# Antibody Fv variants against nuclear receptor 2C2-associated protein

Target, nuclear receptor 2C2-associated protein: MKNFKCRVSSVQNRAVKMFGSKYMFDNNEETCWSSDQGCPQWVELQSENGEKRISSFSIQFQGGFAGKDCVLEVKSSDSSDIISEPFYPEDVNTLQHFTLKTPKKGETFIFRFISSTDFFGRVVIYKLDVNED

Starting Fv, heavy (H:) and light (L:) chains each numbered sequentially: VH: EVQLVESGAEVKKPGASVKVSCKASGYTFTKFPTTWVRQAPGQGLEWMGWIYAGDGRTNYAQRLQGRVTMTTDTSTSTAYMELRSLRSDDTAVYYCARLVYGLILSEEEADQPWGQGTLVTVSS VL: DIQMTQSPSSLSASVGDRVTITCRASQSVRRNVNWYQQKPGKAPKLLISAASFLRSGVPSRFSGSGSGTDFTLTISSLQPDDFATYYCQQWLNLKFTFGQGTKLEIK

The predicted pose of the binder on its target:
């Protein structure tokens, strides 16, 4: 993910070398980020070179470990307000595309998975893409 | 000690139903799914489905959809599997198990206790 | 439903032999494959999770590999305690399928 620094809420059993955040962005369908147990889980993208305007995003989960009630939160450098938009993935393995109602501008984008389809609140993501305007 | 204890063996006629129970002890029953697997004599393992006691969600093998119902009683930490419209090829040992799946598992998650198995014989 | 095809269905081997059991999925299951060992009259025991993670208490002579559609269980030097039936199992989307089993017998 160029020009973004990524952080995540957790990595299952701290196995960063195997399931760390970078595996959402390596264009490899066999590698993934795998969170620890508990809700919520989140992925934070922080722009490294100024504010970005995002119009849509795509997420590929593992079925059985998908975000259920989810929110995109956007933070601007010049405002303390958080702009948010809920999204509701399907519990499937295929890449899912989400178009925002209006493009959101900011420097920090947080994908918050308030709940998960997993019994223990785990989330597994093979791919996360954001689309700039 | 984590244990799953199943009900006793049953003999049924074709067309009848059977309900096998699985009493859990030694763990928080509502935090885990209970999975049912059967094995016909001399044959391999067949997944039947699971039930999550925390919220009652179920998932059944497509082959058994419409004939199987799984339930729980959280007050007694007991899971039930009912199979209806029995046929002779439903003769099998029926296991319950606490199975957890994931790309990486903690030691507790990887501990998969199984019941002792319940022989159900369906004969005319 | 995803089909899991094991090969061979049975195998005769001697103590000390290297044994390889394969499993093929009808579609990609990524790394969502477990391997089980079952002895007569007993419930199955989990050996390997997520294609390659050896479970605690399982001897290091057992190993697993593969991703996608092709998976392998290997026993590097067969011991008397290893004569059993082995099953692969996929768990993609938490709808499961077992392979048909591989019976490993003493020669």
């Amino acid at each position: 993910m160029k020009n973004f620094k990524c952080r995540v809420s957790s990595v299952q059993n701290r196995a960063v070398k195997m399931f760390g955040s970078k595996y959402m962005f390596d264009n490899n369908e066999e590698t993934c980020w795998s969170s620890d147990q508990g809700c919520p889980q989140w992925v934070e993208l922080q722009s490294e070179n100024g504010e970005k305007r995002i119009s849509s995003f795509s997420i590929q989960f593992q079925g059985g470990f998908a975000g259920k009630d989810c929110v995109l939160e956007v933070k601007s450098s010049d405002s303390s307000d958080i702009i948010s938009e809920p999204f509701y993935p399907e519990d499937v393995n295929t890449l899912q595309h989400f178009t925002l109602k209006t493009p959101k501008k900011g420097e920090t984008f947080i994908f918050r998975f308030i709940s998960s389809t997993d019994f223990f609140g785990r989330v597994v993501i093979y791919k996360l893409d954001v689309n700039e305007d | 000690e984590v244990q799953l204890v199943e009900s006793g063996a049953e003999v049924k006629k074709p067309g009848a139903s059977v309900k096998v129970s699985c009493k859990a002890s030694g763990y928080t029953f509502t935090k885990f799914p209970t999975t049912w697997v059967r094995q016909a004599p001399g044959q391999g393992l067949e997944w039947m489905g699971w039930i999550y006691a925390g919220d009652g969600r179920t998932n059944y093998a497509q082959r058994l959809q419409g004939r199987v119902t799984m339930t729980t009683d959280t007050s007694t930490s007991t899971a039930y599997m009912e199979l209806r419209s029995l046929r002779s090829d439903d003769t099998a040992v029926y296991y319950c198990a606490r199975l957890v799946y994931g790309l990486i598992l903690s030691e507790e998650e990887a501990d998969q206790p199984w019941g002792q198995g319940t022989l159900v014989t369906v004969s005319s | 439903d995803i089909q899991m095809t094991q090969s061979p269905s049975s195998l005769s081997a001697s103590v000390g032999d290297r044994v390889t059991i394969t499993c093929r999925a009808s579609q990609s299951v990524r790394r969502n494959v477990n391997w089980y060992q079952q002895k007569p009259g007993k419930a199955p025991k989990l050996l390997i999770s997520a294609a390659s993670f050896l479970r605690s208490g399982v001897p290091s002579r057992f190993s697993g590999s593969g991703s996608g559609t092709d998976f392998t269980l290997t026993i590097s030097s067969l011991q008397p305690d290893d004569f059993a039936t082995y099953y692969c199992q996929q768990w993609l989307n938490l709808k499961f399928t077992f392979g048909q089993g591989t019976k490993l017998e003493i020669k």

All structures and binding effects here are computed, not measured.

## H: leucine 103 to valine, H: serine 106 to threonine

The binder with these mutations is predicted to underperform the starting design. In CDR-H3, H:Leu103 packs against target Phe19 and Val124, while the shorter valine reaches only Phe19. H:Thr106 merely grazes target Gln37, and L:Arg30 loses its hydrogen bond to target Asn93.

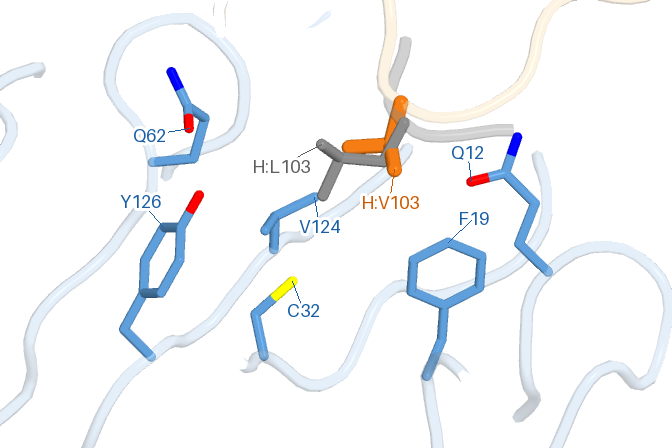
H: leucine 103 to valine near target Phe19 and Val124, with the old side chain gray, the new orange and target residues blue. The close-ups each come from a single predicted structure, whose polar contacts are dashed; some don't hold up in repeat predictions, and the text doesn't count them.

## H: arginine 57 to lysine, H: tyrosine 101 to glutamate, H: leucine 105 to lysine

The predicted outcome for target engagement is a large loss. In the starting design, H:Arg57 of CDR-H2 hydrogen-bonds to the target's Thr117 backbone, H:Tyr101 bonds through its backbone to target Arg122, and H:Leu105 brushes Arg122. The variant cannot be placed reliably, leaving the cause open.

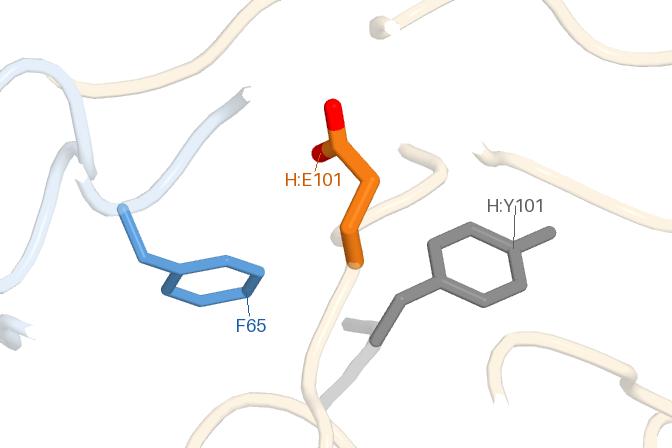
H: tyrosine 101 to glutamate, with target Phe65.

## H: tyrosine 101 to arginine, H: leucine 103 to tyrosine, L: asparagine 32 to aspartate

With this set, predicted binding goes down sharply. It replaces the leucine on target Phe19 and the CDR-L1 asparagine bonded to target Gln62. No dependable structure emerges, though charge at H:101 may be unwelcome, as in the previous variant.

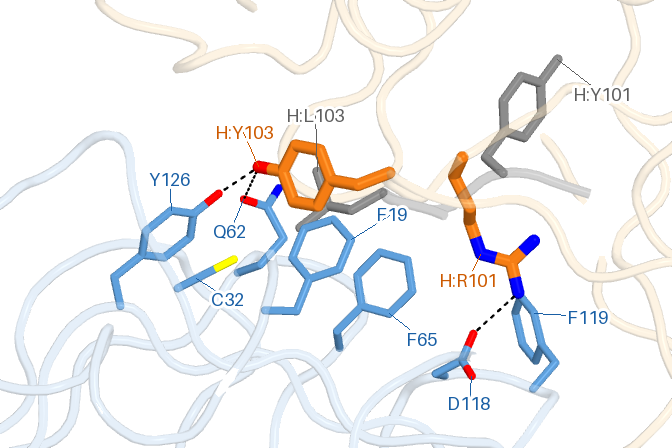
H: leucine 103 to tyrosine and H: tyrosine 101 to arginine, with target Phe19, Phe65 and Phe119.

## L: tryptophan 91 to tyrosine, L: leucine 92 to aspartate

With these CDR-L3 mutations engineered in, the target is expected to find the binder a tighter partner. L:Leu92 only packs against target Asn93, whereas aspartate hydrogen-bonds to it through backbone and side chain, plausibly a better match for an amide. L:Tyr91 gives up tryptophan's packing on target Phe65, which H:Tyr101 takes over, and H:Arg57 gains a salt bridge to target Asp91. This variant becomes the current lead.

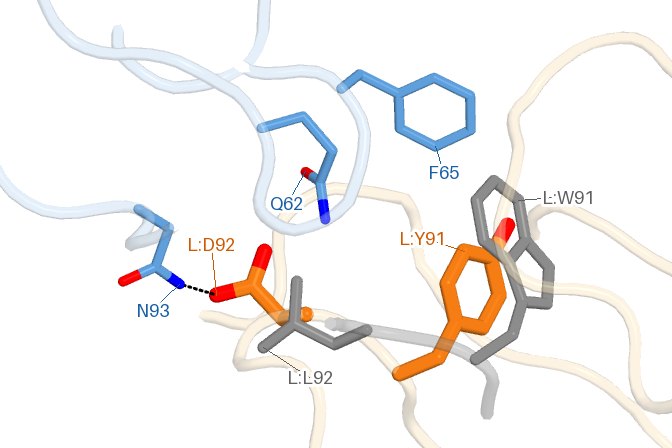
L: leucine 92 to aspartate and L: tryptophan 91 to tyrosine, with target Gln62, Phe65 and Asn93.

## L: asparagine 93 to tyrosine, L: leucine 94 to arginine

Should these mutations be made, recognition is predicted to deteriorate badly. L:Tyr93 packs on target Gly63, Asp91 and Val92, while L:94 trades Gly63 and Asp91 for Gly64, Phe119 and the Thr117 backbone. H:Arg57 loses its bonds to target Asp91 and Thr117, suggesting that the larger side chains displace it.

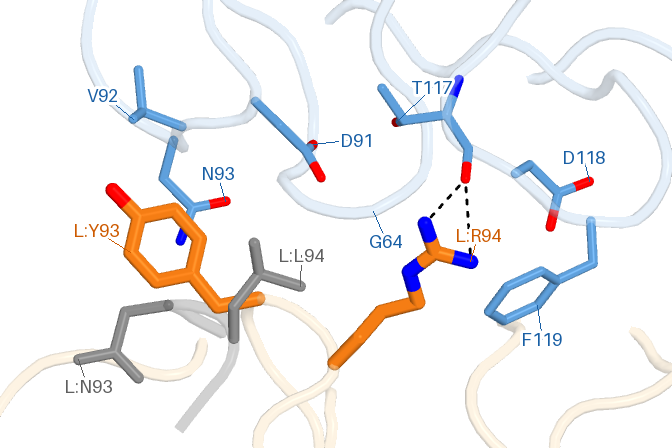
L: leucine 94 to arginine and L: asparagine 93 to tyrosine, with target Asp91, Thr117 and Phe119.

## L: asparagine 93 to arginine, L: leucine 94 to phenylalanine

This variant is computed to bind much worse than the current lead. L:Asn93 has little contact to lose, but L:Leu94 rests on target Gly63 and Asp91, where a ring may fit poorly. The modelled complex is too uncertain to confirm this.

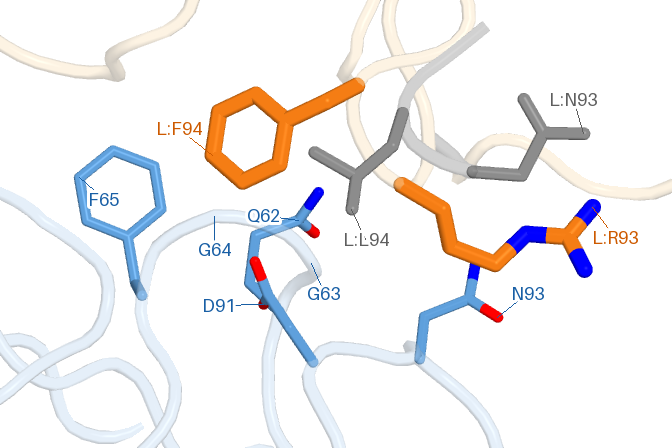
L: leucine 94 to phenylalanine and L: asparagine 93 to arginine, overlaid on the lead's pose, with target Gly63, Asp91 and Asn93.

## H: arginine 57 to lysine, H: isoleucine 104 to serine, H: glutamate 109 to aspartate

The binder with these mutations is predicted to fall far short of the current lead, and has no trustworthy pose. Charges are kept, but shorter side chains may miss the salt bridges from H:57 to target Asp91 and H:109 to target Arg122. Serine also lacks the bulk H:Ile104 lays against target Gln12 and Phe19.

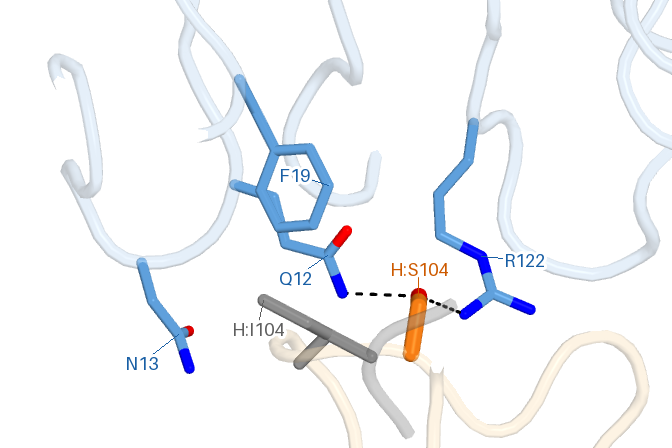
H: isoleucine 104 to serine, with target Gln12, Phe19 and Arg122.

## H: arginine 57 to isoleucine, L: aspartate 92 to glutamate, L: leucine 94 to tyrosine

The computed effect on engagement is a heavy loss. Isoleucine cannot pair with target Asp91, glutamate lengthens the side chain bonded to target Asn93, and tyrosine enlarges the one against target Gly63. Lacking a reliable structure, their shares cannot be separated.

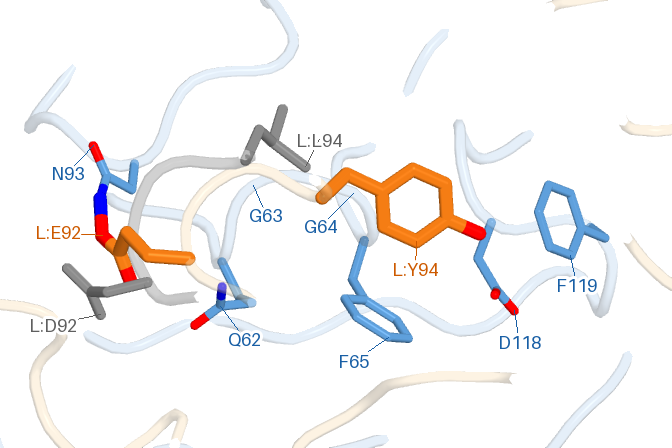
L: leucine 94 to tyrosine and L: aspartate 92 to glutamate, with target Gly63, Asn93 and Phe119.

## H: tyrosine 101 to isoleucine, L: arginine 30 to lysine, L: tyrosine 91 to aspartate

With this set, predicted binding goes up. H:Ile101 keeps tyrosine's contact with target Phe65 and adds Gln62. L:Lys30 loses arginine's bond to the target's Glu29 backbone but stays against Glu29, Glu30 and Tyr126, an acidic patch suited to its charge. L:91 still only grazes target Gln62. Nearby, H:Ile104 moves onto target Phe65 and the H:Leu103 backbone bonds to target Gln12. The mutations are carried forward together as the current lead.

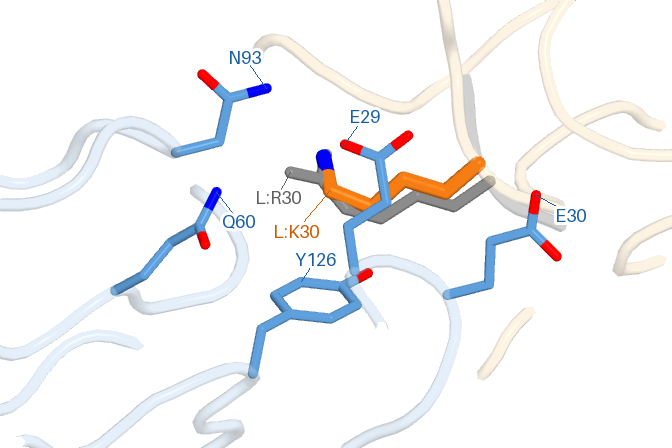
L: arginine 30 to lysine, with target Glu29, Glu30 and Tyr126.

## H: leucine 103 to phenylalanine, L: valine 29 to isoleucine

With these mutations, the target is expected to find the binder a looser partner. H:Phe103 keeps target Phe19 and adds Cys32 and Val124, but its backbone bond to Gln12 disappears, and H:Leu105 loses Gln12 and Phe19. The ring may unseat the loop. Neither residue at L:29 holds a steady target contact.

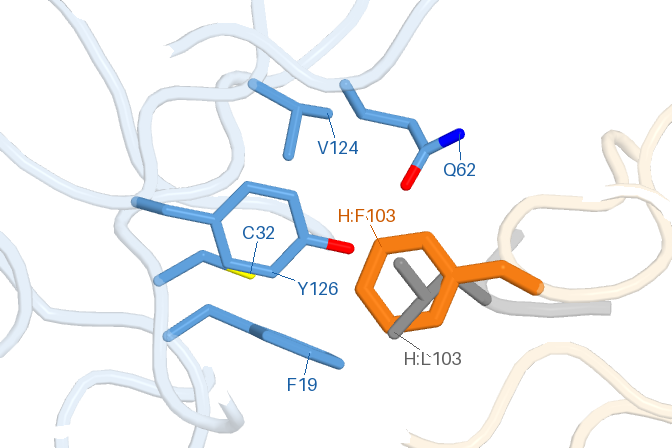
H: leucine 103 to phenylalanine, with target Phe19, Cys32 and Val124.

## H: serine 106 to leucine, L: aspartate 92 to serine

Should this pair be introduced, modelled recognition deteriorates greatly. H:Ser106 is peripheral, but leucine there packs on target Phe19, apparently displacing H:Leu103 and H:Leu105. L:Ser92 retains the backbone bond to target Asn93 while losing the side-chain bond and the link to Gln62.

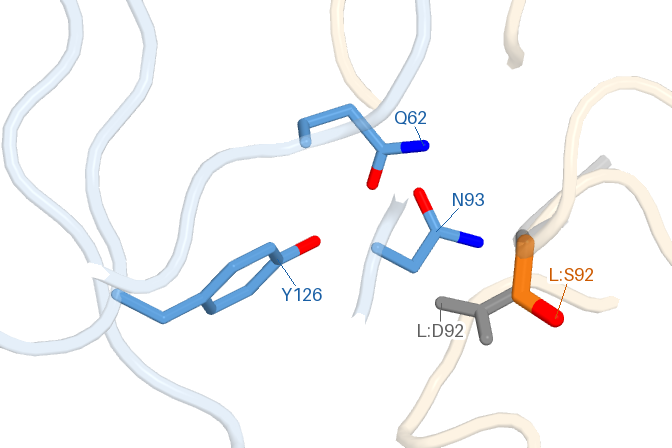
L: aspartate 92 to serine, with target Gln62 and Asn93.

## H: arginine 57 to valine, H: glutamate 109 to glutamine, L: asparagine 93 to serine

This variant is predicted to bind far worse, with no credible placement on the target. L:Asn93 contributes little contact, so removing the charges that pair with target Asp91 and Arg122 seems the likelier cause.

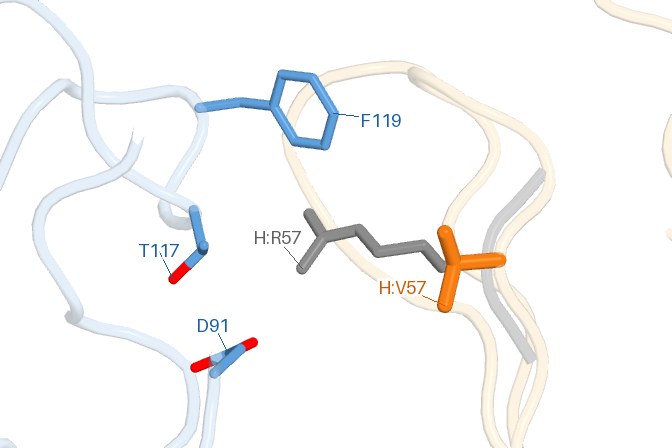
H: arginine 57 to valine, overlaid on the lead's pose, with target Asp91, Thr117 and Phe119.

## H: isoleucine 101 to tyrosine, L: lysine 30 to arginine, L: aspartate 92 to leucine

The binder with these reversions is predicted to trail the current lead badly. H:Tyr101 leaves target Gln62 and reaches Asp118, Phe119 and Phe120, while L:Arg30 regains the Glu29 backbone. L:Leu92 can only pack against target Gln62 and Asn93, and the lost hydrogen bonds may outweigh those gains.

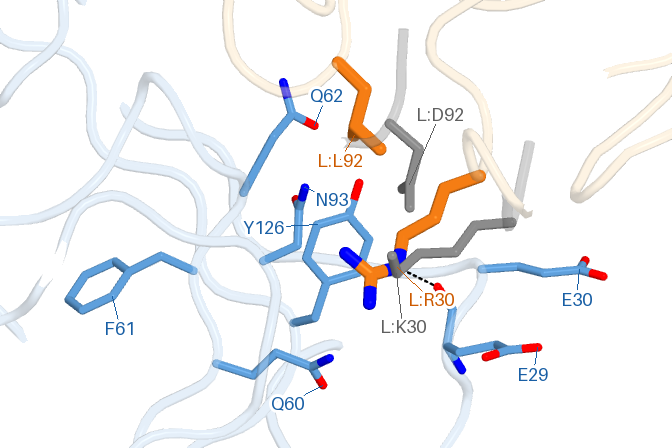
L: lysine 30 to arginine and L: aspartate 92 to leucine, with target Glu29, Gln62 and Asn93.

## L: phenylalanine 53 to methionine, L: leucine 94 to asparagine

The expected result for engagement is a large loss. L:53, in CDR-L2, makes no steady contact before or after. L:Asn94 stays on target Gly63 and hydrogen-bonds to Asp91, possibly competing with H:Arg57, whose salt bridge disappears.

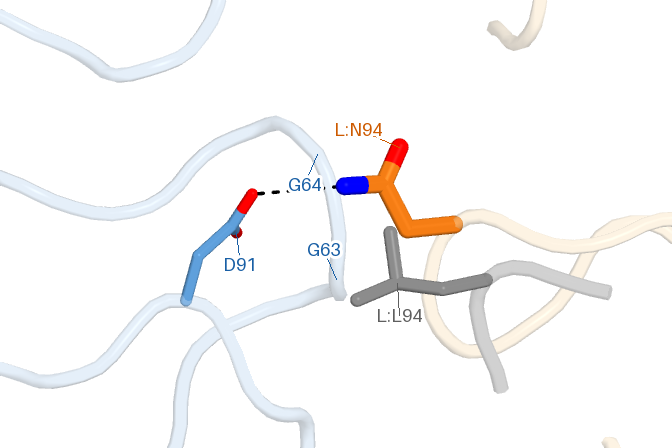
L: leucine 94 to asparagine, with target Gly63 and Asp91.

## L: aspartate 92 to asparagine, L: leucine 94 to glycine

With this pair, computed binding drops steeply and the pose is unreliable. Asparagine removes the charge facing target Asn93. Glycine removes the side chain covering target Gly63 and Asp91, and may loosen CDR-L3.

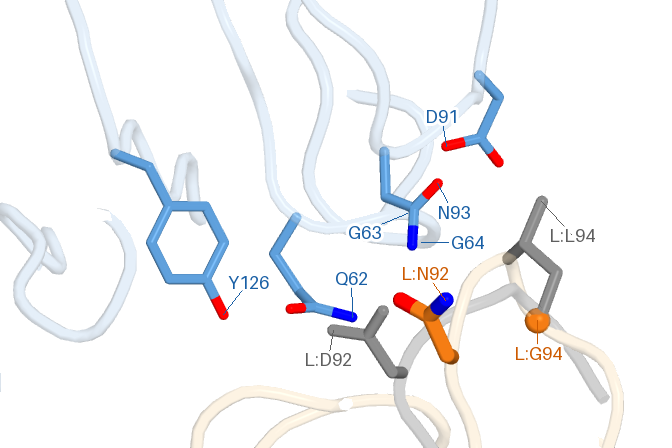
L: aspartate 92 to asparagine and L: leucine 94 to glycine, overlaid on the lead's pose, with target Gly63, Asp91 and Asn93.

## H: isoleucine 104 to glutamine, H: leucine 105 to proline, L: lysine 30 to phenylalanine

With these mutations, the binder is expected to be a much looser partner. H:Gln104 swaps packing on target Phe65 for bonds to Gln12, Asn13 and Arg122. H:Pro105, lacking a backbone NH, loses target Gln12 and Phe19, and L:Phe30 loses Glu30. The binder shifts on the target, and H:Arg57 parts from Asp91.

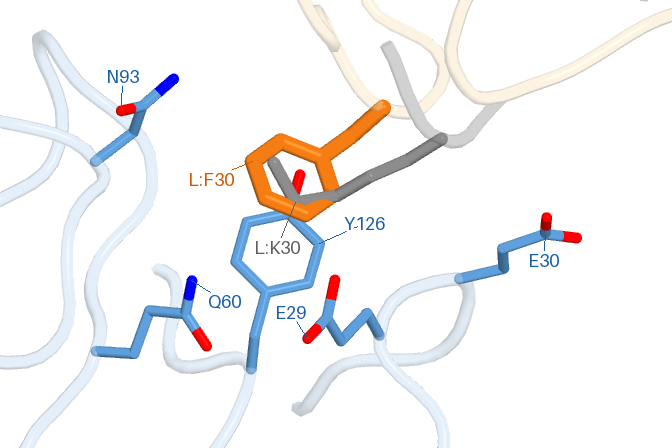
L: lysine 30 to phenylalanine, with target Glu29, Glu30 and Tyr126.

## H: phenylalanine 32 to leucine, L: aspartate 92 to asparagine

Should these mutations be made, recognition is predicted to deteriorate. H:Leu32, in CDR-H1, still packs on target Phe120, though without an aromatic ring. L:Asn92 keeps the backbone bonds to target Gln62 and Asn93 but loses the side-chain bond. Either change could account for the drop.

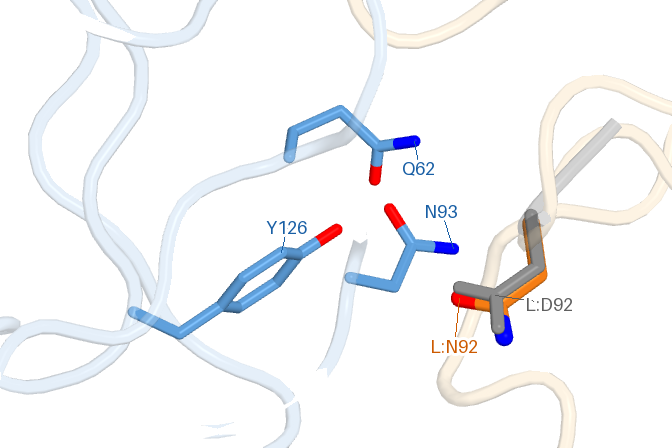
L: aspartate 92 to asparagine, with target Gln62 and Asn93.

## The final design

The best design carries H: tyrosine 101 to isoleucine, L: arginine 30 to lysine, L: tryptophan 91 to aspartate and L: leucine 92 to aspartate. It is predicted to bind far better than the start, with a confidently modelled interface.

Final sequence: VH: EVQLVESGAEVKKPGASVKVSCKASGYTFTKFPTTWVRQAPGQGLEWMGWIYAGDGRTNYAQRLQGRVTMTTDTSTSTAYMELRSLRSDDTAVYYCARLVIGLILSEEEADQPWGQGTLVTVSS VL: DIQMTQSPSSLSASVGDRVTITCRASQSVKRNVNWYQQKPGKAPKLLISAASFLRSGVPSRFSGSGSGTDFTLTISSLQPDDFATYYCQQDDNLKFTFGQGTKLEIK

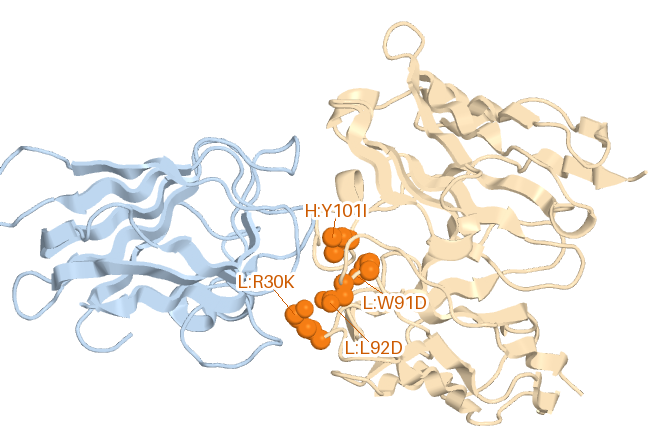
The final complex, target pale blue and binder pale orange, with side chains that differ from the start as orange spheres.

## What the target wants

The predictions favor aliphatic CDR-H3 side chains: H:Ile101 and H:Ile104 on target Phe65, and H:Leu103 and H:Leu105 on Phe19, their backbones bonded to Gln12. H:Lys31, H:Phe32, H:Tyr52 and H:Asp55 cover the target's Phe119 and Phe120 patch.

Among polar contacts, they favor H:Arg57 for target Asp91, H:Glu109 for Arg122, L:Asp92 for Gln62 and Asn93, L:Asn32 for Gln62 and Tyr126, and a basic L:30 beside Glu29 and Glu30. L:94 appears to need leucine against target Gly63 and Asp91.

They disfavor charge at H:101, resizing H:103, bulk at H:106 or L:93, and replacing L:Asp92, L:Leu94 or the salt-bridging residues. New contacts tend not to pay when they displace existing ones. Because every variant combines mutations, each single-position preference remains an inference.